# A nanobody against an NTF2 family protein from Empedobacter falsenii

The surface covered by the nanobody was a largely hydrophobic stretch of β-sheet, with a helix along one side and loops bearing glycines and charged residues at its rim. It belonged to a nuclear transport factor 2 (NTF2) family protein from *Empedobacter falsenii*, and the sequence used may be only one domain. All structures and binding changes described here were predicted by a computational model, not observed.

Target sequence: MQQAHSIGDKDLTVVDKYIAPEYIQHNPNVADGSEAFKKAAEGWFKGAPKTKIDVQHIAAEGDLVFLHIKNINPDGSLKSTTDIFRLKDGKIVEHWDVHQDVPKESANLHTMF

Starting nanobody: EVQLVESGGGLVQPGGSLRLSCTASGMENDNDIVGWYRQAPGNQRELAATIFIFDIEKYADSVKGRFTISRDKNTVYLQMNSLKPEDTAVYYCHLLRPLGRGTNRQYWGQGTQVTVSS

Numbering is sequential along each chain, with no antibody scheme. Each variant was compared with its parent, the best design up to that point.

## 1. Position 31

The first variant had glycine in place of Asn31, a CDR1 residue that touched the target's Tyr18 and hydrogen-bonded to the backbone of its Gly90. The calculation favored the change, and the variant became the parent. Glycine only grazed the target's Leu87 and Gly90, so new contacts did not explain the gain. Backbone freedom may have mattered more.

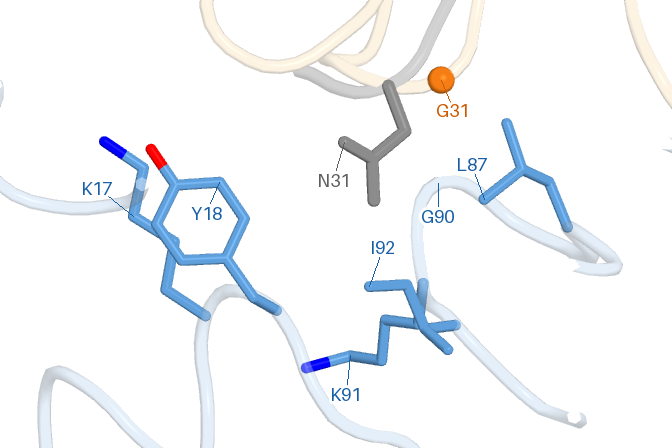
Glycine at binder position 31 near target Tyr18, Leu87 and Gly90, with the old side chain gray, the new residue orange and the target blue. Only one of the repeated predictions is pictured each time, with dashes for its possible hydrogen bonds; the text follows the consensus of the predictions, so the two can differ.

## 2. Position 104

Glutamine replaced Asn104 in CDR3, which lay against the target's Gly62 and hydrogen-bonded to its backbone. The calculation was indifferent, and the parent stayed. The longer amide kept the contact but lost the bond, which apparently contributed little.

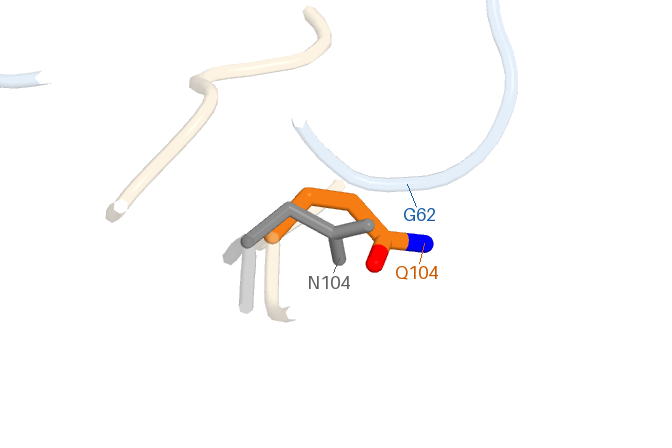
Glutamine in place of binder Asn104, beside target Gly62.

## 3. Position 54

Tyrosine went in place of Phe54, a CDR2 ring resting on the target's Tyr18 and Ile92. This was disfavored and dropped. Tyrosine retained only Tyr18, and the binder's Asn29 and Ile56 lost contacts too. The added hydroxyl probably sat poorly among nonpolar neighbors.

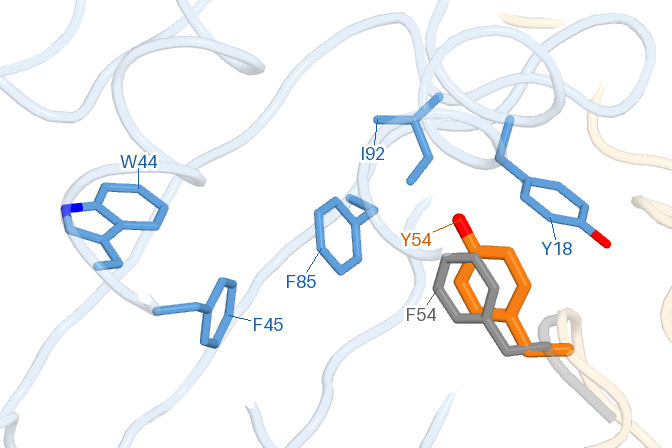
Tyrosine in place of binder Phe54, with target Tyr18, Trp44, Phe85 and Ile92.

## 4. Position 52

Histidine took the place of Phe52, which leaned from CDR2 onto the target's Ile58. The calculation strongly disfavored it. Histidine still reached Ile58, so the likely cause was chemical: a smaller, polar ring is a poor cover for an aliphatic patch.

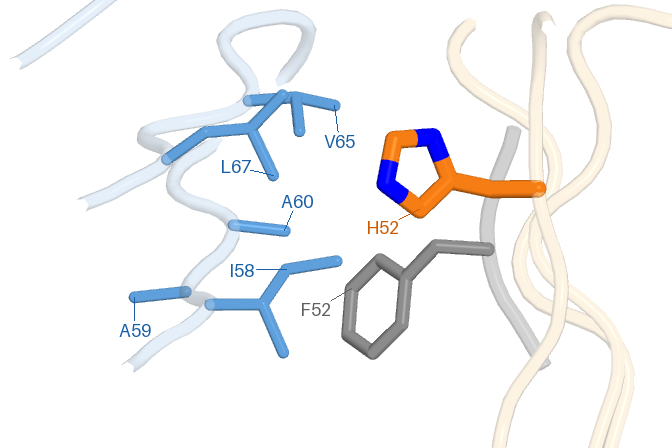
Histidine in place of binder Phe52, near target Ile58, Val65 and Leu67.

## 5. Position 99

This variant carried tryptophan in place of Leu99, a CDR3 residue that only brushed the target's Asp63, Leu87 and Lys88. It was disfavored. The indole engaged Leu87, Asp89 and Gly90, but the nanobody shifted. Despite some new contacts on the sheet, binder Ile56 lost packing and binder Lys58 lost its hydrogen bond. Bulk at the rim seemed to have unseated CDR2.

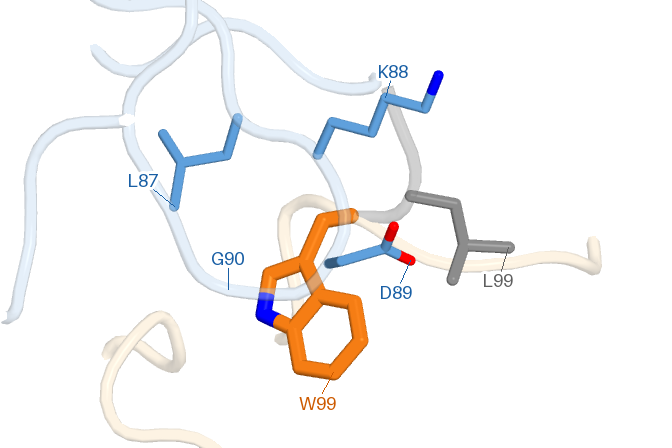
Tryptophan in place of binder Leu99, beside target Leu87, Asp89 and Gly90.

## 6. Positions 54 and 98

Tyrosine in place of Phe54 was paired with serine in place of Pro98. The phenylalanine had touched target Tyr18 and Ile92, and the CDR3 proline had touched Asp63 and Leu87. The pair was strongly disfavored, and no reliable binding mode emerged. Tyrosine alone had cost less, so serine probably added to the damage, though it was never tried separately.

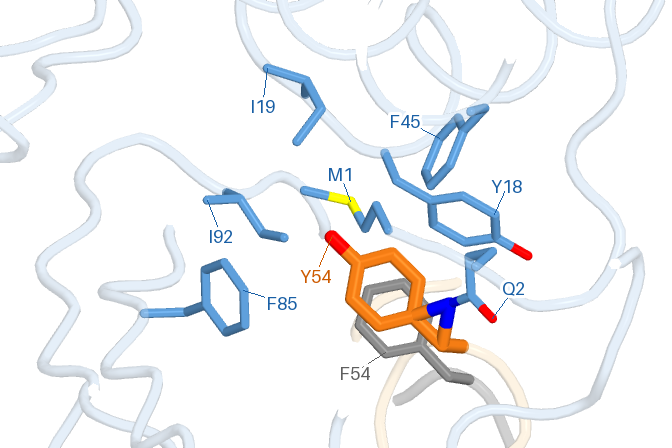
Tyrosine in place of binder Phe54, with target Tyr18, Ile19, Phe85 and Ile92.

## 7. Position 98

Next came lysine in place of Pro98, the residue lying against the target's Asp63 and Leu87. The calculation strongly disfavored it and could not place the nanobody with confidence. The nearby aspartate might have offered a salt bridge, but a charge was presumably ill suited to the nonpolar surface around Leu87.

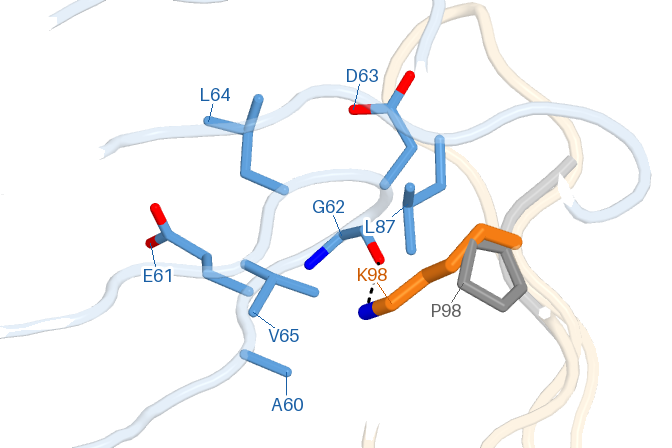
Lysine in place of binder Pro98, near target Asp63, Val65 and Leu87.

## 8. Positions 52 and 96

Glycine replaced Phe52, which covered the target's Ile58, and aspartate replaced Leu96, which skimmed its Gly62 from CDR3. Together they were strongly disfavored, leaving no dependable model of the complex. Either removing the ring or introducing a charge could have been responsible.

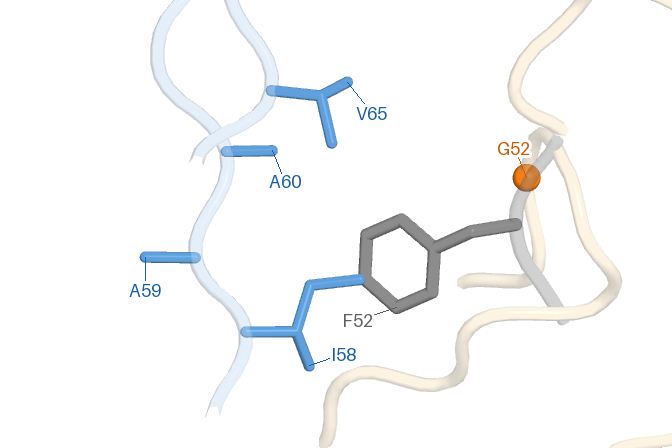
Glycine in place of binder Phe52, with target Ile58, Ala60 and Val65.

## 9. Position 58

Tyrosine was put in place of Lys58 in CDR2, which touched the target's Ile58 and hydrogen-bonded to its backbone. This substitution was favored and carried forward. The ring lay along target Val55, Gln56, His57 and Ile58, and that broad contact probably outweighed the lost bond. The interface also adjusted: binder Asp30 gained a hydrogen bond to target Tyr18, while binder Thr50 met target Ile58 and Phe52 left it.

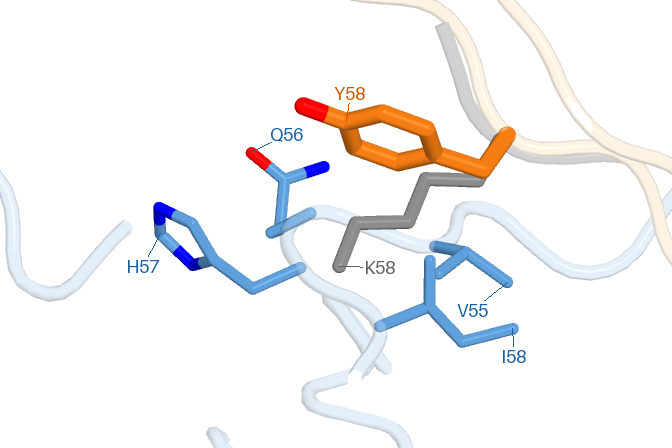
Tyrosine in place of binder Lys58 along target Val55 to Ile58, with the old binder laid onto the new pose.

## 10. Position 98

Here phenylalanine stood in place of Pro98, against the target's Asp63 and Leu87. It was neither favored nor disfavored, and proline stayed. The ring reached target Ala60 and Val65 as well, but binder Leu96 lost Ala60, so the gain may have been offset. Set beside serine and lysine, this suggested that nonpolar character mattered more than proline's rigidity.

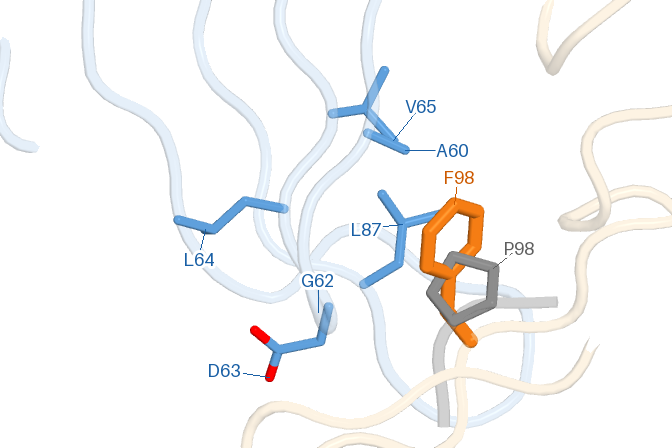
Phenylalanine in place of binder Pro98, among target Ala60, Asp63, Val65 and Leu87.

## 11. Positions 101 and 102

Histidine replaced Arg101 and valine replaced Gly102, CDR3 residues whose backbones both hydrogen-bonded to the target's Asp63. The calculation strongly disfavored the pair and found no trustworthy placement. A branched valine may have blocked a turn that needed glycine, but the substitutions were not separated.

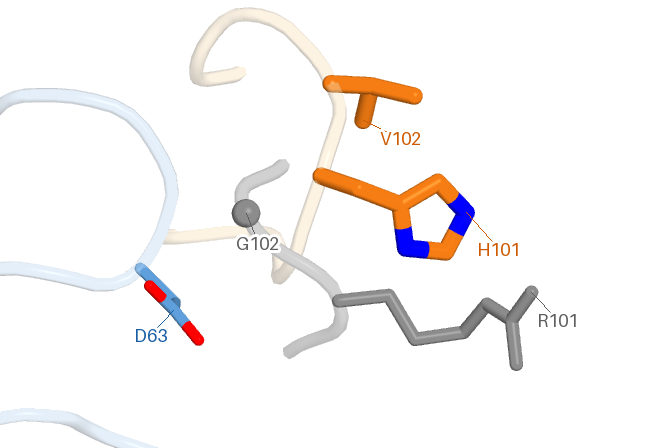
Histidine and valine in place of binder Arg101 and Gly102, near target Asp63.

## 12. Position 101

Glycine went in place of Arg101, whose main chain bonded to the target's Asp63. The prediction was essentially unchanged, and the parent was kept. Glycine made the same bond, so the arginine side chain appeared dispensable. That cast more suspicion on valine in the preceding variant, without clearing histidine.

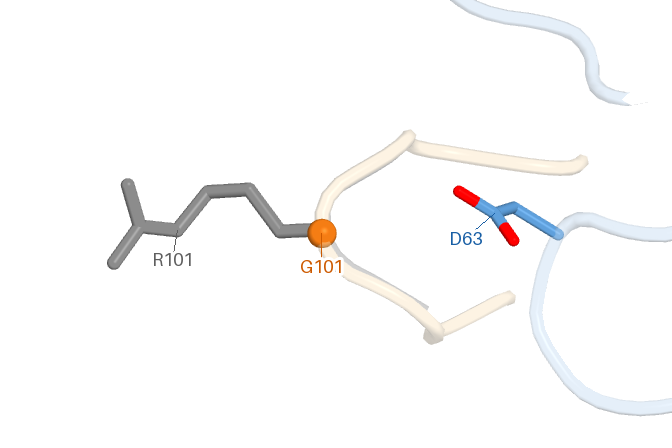
Glycine in place of binder Arg101, beside target Asp63.

## 13. Position 57

Aspartate replaced Glu57, a CDR2 residue that lay against the target's Lys52 and formed a salt bridge with it. The shorter acid was disfavored. The salt bridge survived but the packing did not, suggesting that glutamate's length counted along with its charge.

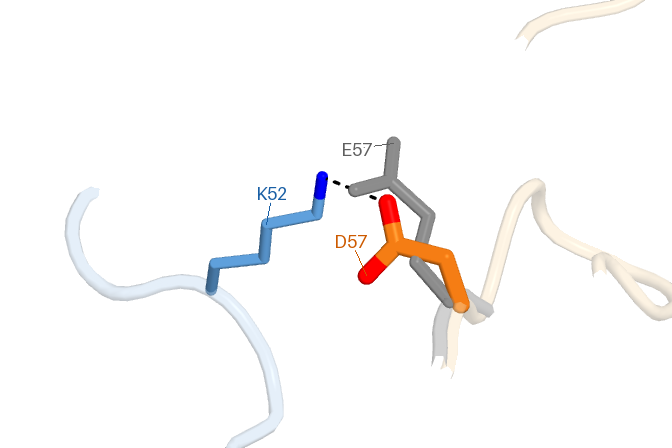
Aspartate in place of binder Glu57, facing target Lys52.

## 14. Positions 33 and 53

This variant had leucine in place of Ile33 and phenylalanine in place of Ile53. In CDR1, Ile33 had touched target Ile58 and Val65; in CDR2, Ile53 had touched Tyr18 and Ile92. The calculation favored the pair, which gave the new parent.

Leucine kept only Val65, while phenylalanine spanned Tyr18, Val65, Leu67, Phe85, Leu87 and Ile92. Binder Gly31 gained a main-chain hydrogen bond with target Gly90, and Phe52 returned to target Ile58. Better filling of the hydrophobic patch was a plausible reason, although neither substitution was tested alone.

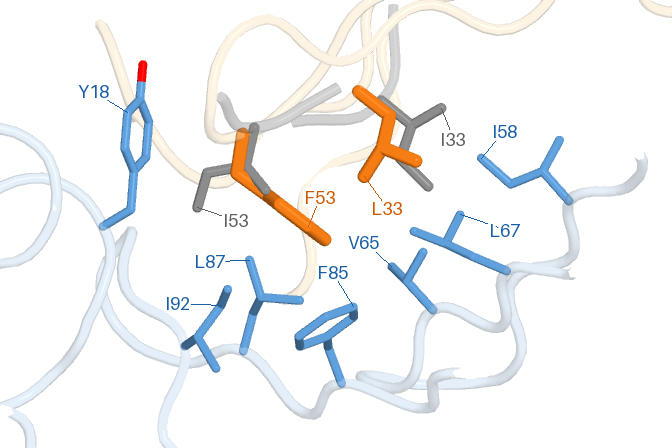
Leucine and phenylalanine in place of binder Ile33 and Ile53, with target Tyr18, Val65, Leu67, Phe85, Leu87 and Ile92.

## 15. Positions 52 and 99

Tyrosine replaced Phe52, now on target Ile58 and Leu67, and alanine replaced Leu99, loosely beside Asp63, Leu87 and Lys88. The combination was strongly disfavored. Tyrosine traded Leu67 for Val65, alanine only grazed Asp63, and binder Gly100 lost its backbone bond to target Leu87. Polarity at position 52 would fit the histidine result, but a loosened CDR3 could also account for the loss.

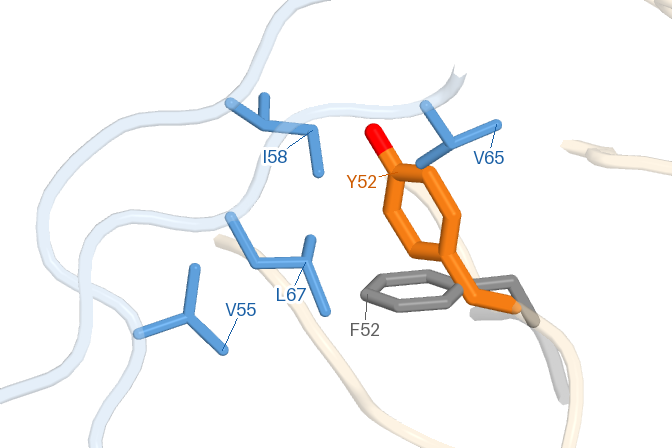
Tyrosine in place of binder Phe52, near target Ile58, Val65 and Leu67.

## 16. Position 55

Serine took the place of Asp55, a CDR2 residue in slight contact with the target's Tyr18. It was disfavored by the calculation. Serine hydrogen-bonded to the backbone of target Trp44, but binder Gly31 lost its bond to Gly90 and Phe52 slipped off target Ile58. The new contacts, here and elsewhere, apparently did not repay those losses.

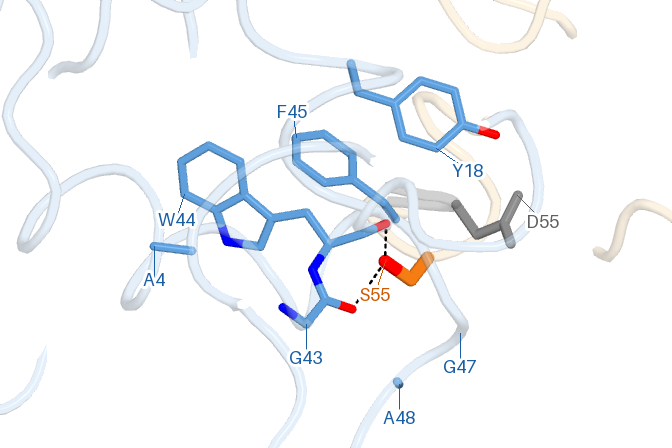
Serine in place of binder Asp55, near target Tyr18 and Trp44.

## 17. Positions 30 and 53

Valine replaced Asp30, which touched target Tyr18 and formed a salt bridge with Lys17, and tryptophan replaced Phe53 on the hydrophobic patch. The calculation came out strongly against them. Valine kept only Tyr18, and tryptophan reached Ile19 but gave up Val65, Leu67 and Leu87. Binder Phe54 lost target Val15 and Ile19, and the bond from Gly31 disappeared. The missing salt bridge, an oversized ring or both could have been to blame.

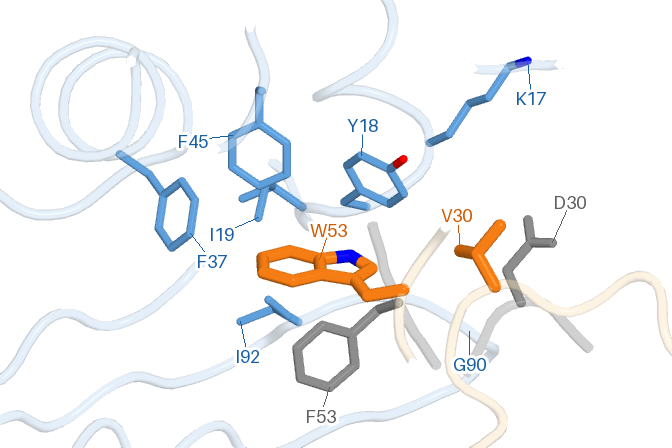
Valine and tryptophan in place of binder Asp30 and Phe53, with target Lys17, Tyr18, Ile19, Phe85 and Ile92.

## 18. Positions 55 and 57

Serine in place of Asp55, next to target Tyr18, was combined with lysine in place of Glu57, the partner of target Lys52. This variant was disfavored. Serine again bonded to Trp44, while lysine lost the salt bridge and merely brushed target Val55. Serine alone had also been disfavored, so the cost of the charge reversal remained unclear.

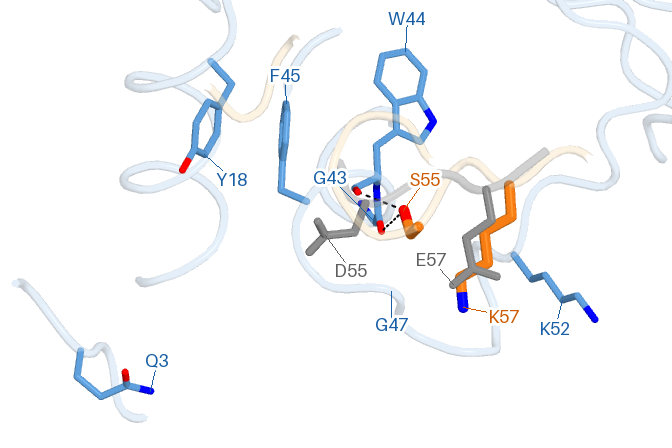
Serine and lysine in place of binder Asp55 and Glu57, with target Tyr18, Trp44 and Lys52.

## 19. Position 103

Valine replaced Thr103, a CDR3 residue at the fringe of the target's Gly62 and Asp63. The calculation showed no real preference, and threonine stayed. Valine's contact was just as light, so the hydroxyl seemed to matter little.

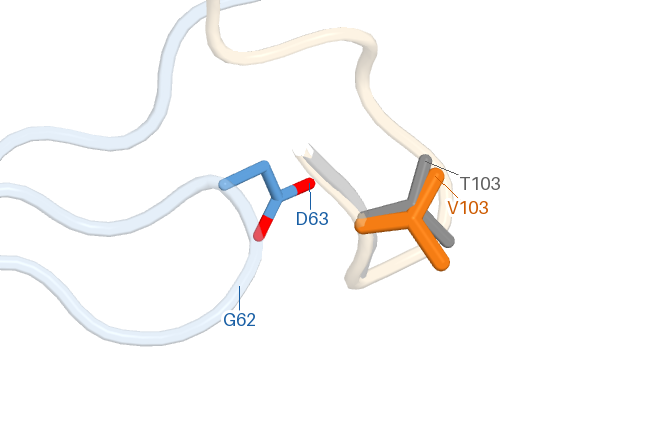
Valine in place of binder Thr103, beside target Gly62 and Asp63.

## The resulting design

The best design was variant 14, which differed from the start by Gly31, Leu33, Phe53 and Tyr58. The calculation strongly favored it over the starting nanobody and modelled its interface with confidence.

Final sequence: EVQLVESGGGLVQPGGSLRLSCTASGMENDGDLVGWYRQAPGNQRELAATIFFFDIEYYADSVKGRFTISRDKNTVYLQMNSLKPEDTAVYYCHLLRPLGRGTNRQYWGQGTQVTVSS

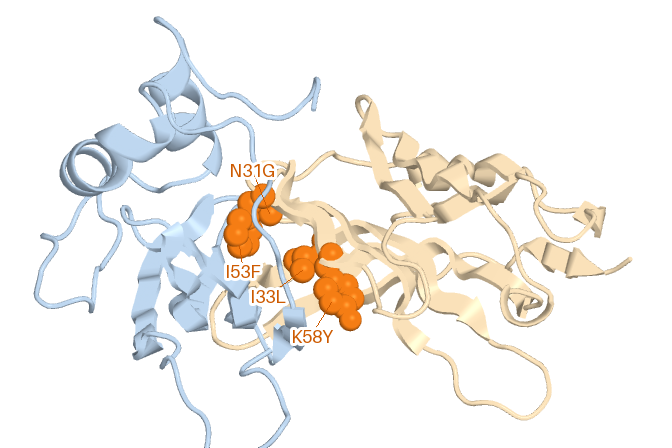
The final complex, with the target pale blue, the binder pale orange and side chains that differ from the start as orange spheres.

## What this target wants

The predictions favored an aromatic CDR2 over the hydrophobic surface. Binder Phe52 covered target Ile58 and Leu67, Phe53 spanned the patch from Tyr18 to Val65 and Leu87, and Phe54 lay on the helix around Val15 and Tyr18. Tyr58 followed the target strand from Val55 to Ile58, and Leu33 added contact with Val65.

Around this core, the favored design placed acids opposite lysines, with binder Asp30 facing target Lys17 and the long Glu57 facing Lys52. Glycine suited position 31 and aspartate was preferred to serine at 55. CDR3 did best with a nonpolar residue at 98 and held on largely through its backbone, from Gly100 to target Leu87 and from residues 101 and 102 to Asp63. Positions 101, 103 and 104 each tolerated a substitution.

The predictions argued against more polar rings at binder positions 52 and 54, lysine at 98, tryptophan at 99 and a shorter acid at 57. Tryptophan at 53, valine at 30 and valine at 102 also warranted caution, though each was disfavored only in combination with another substitution.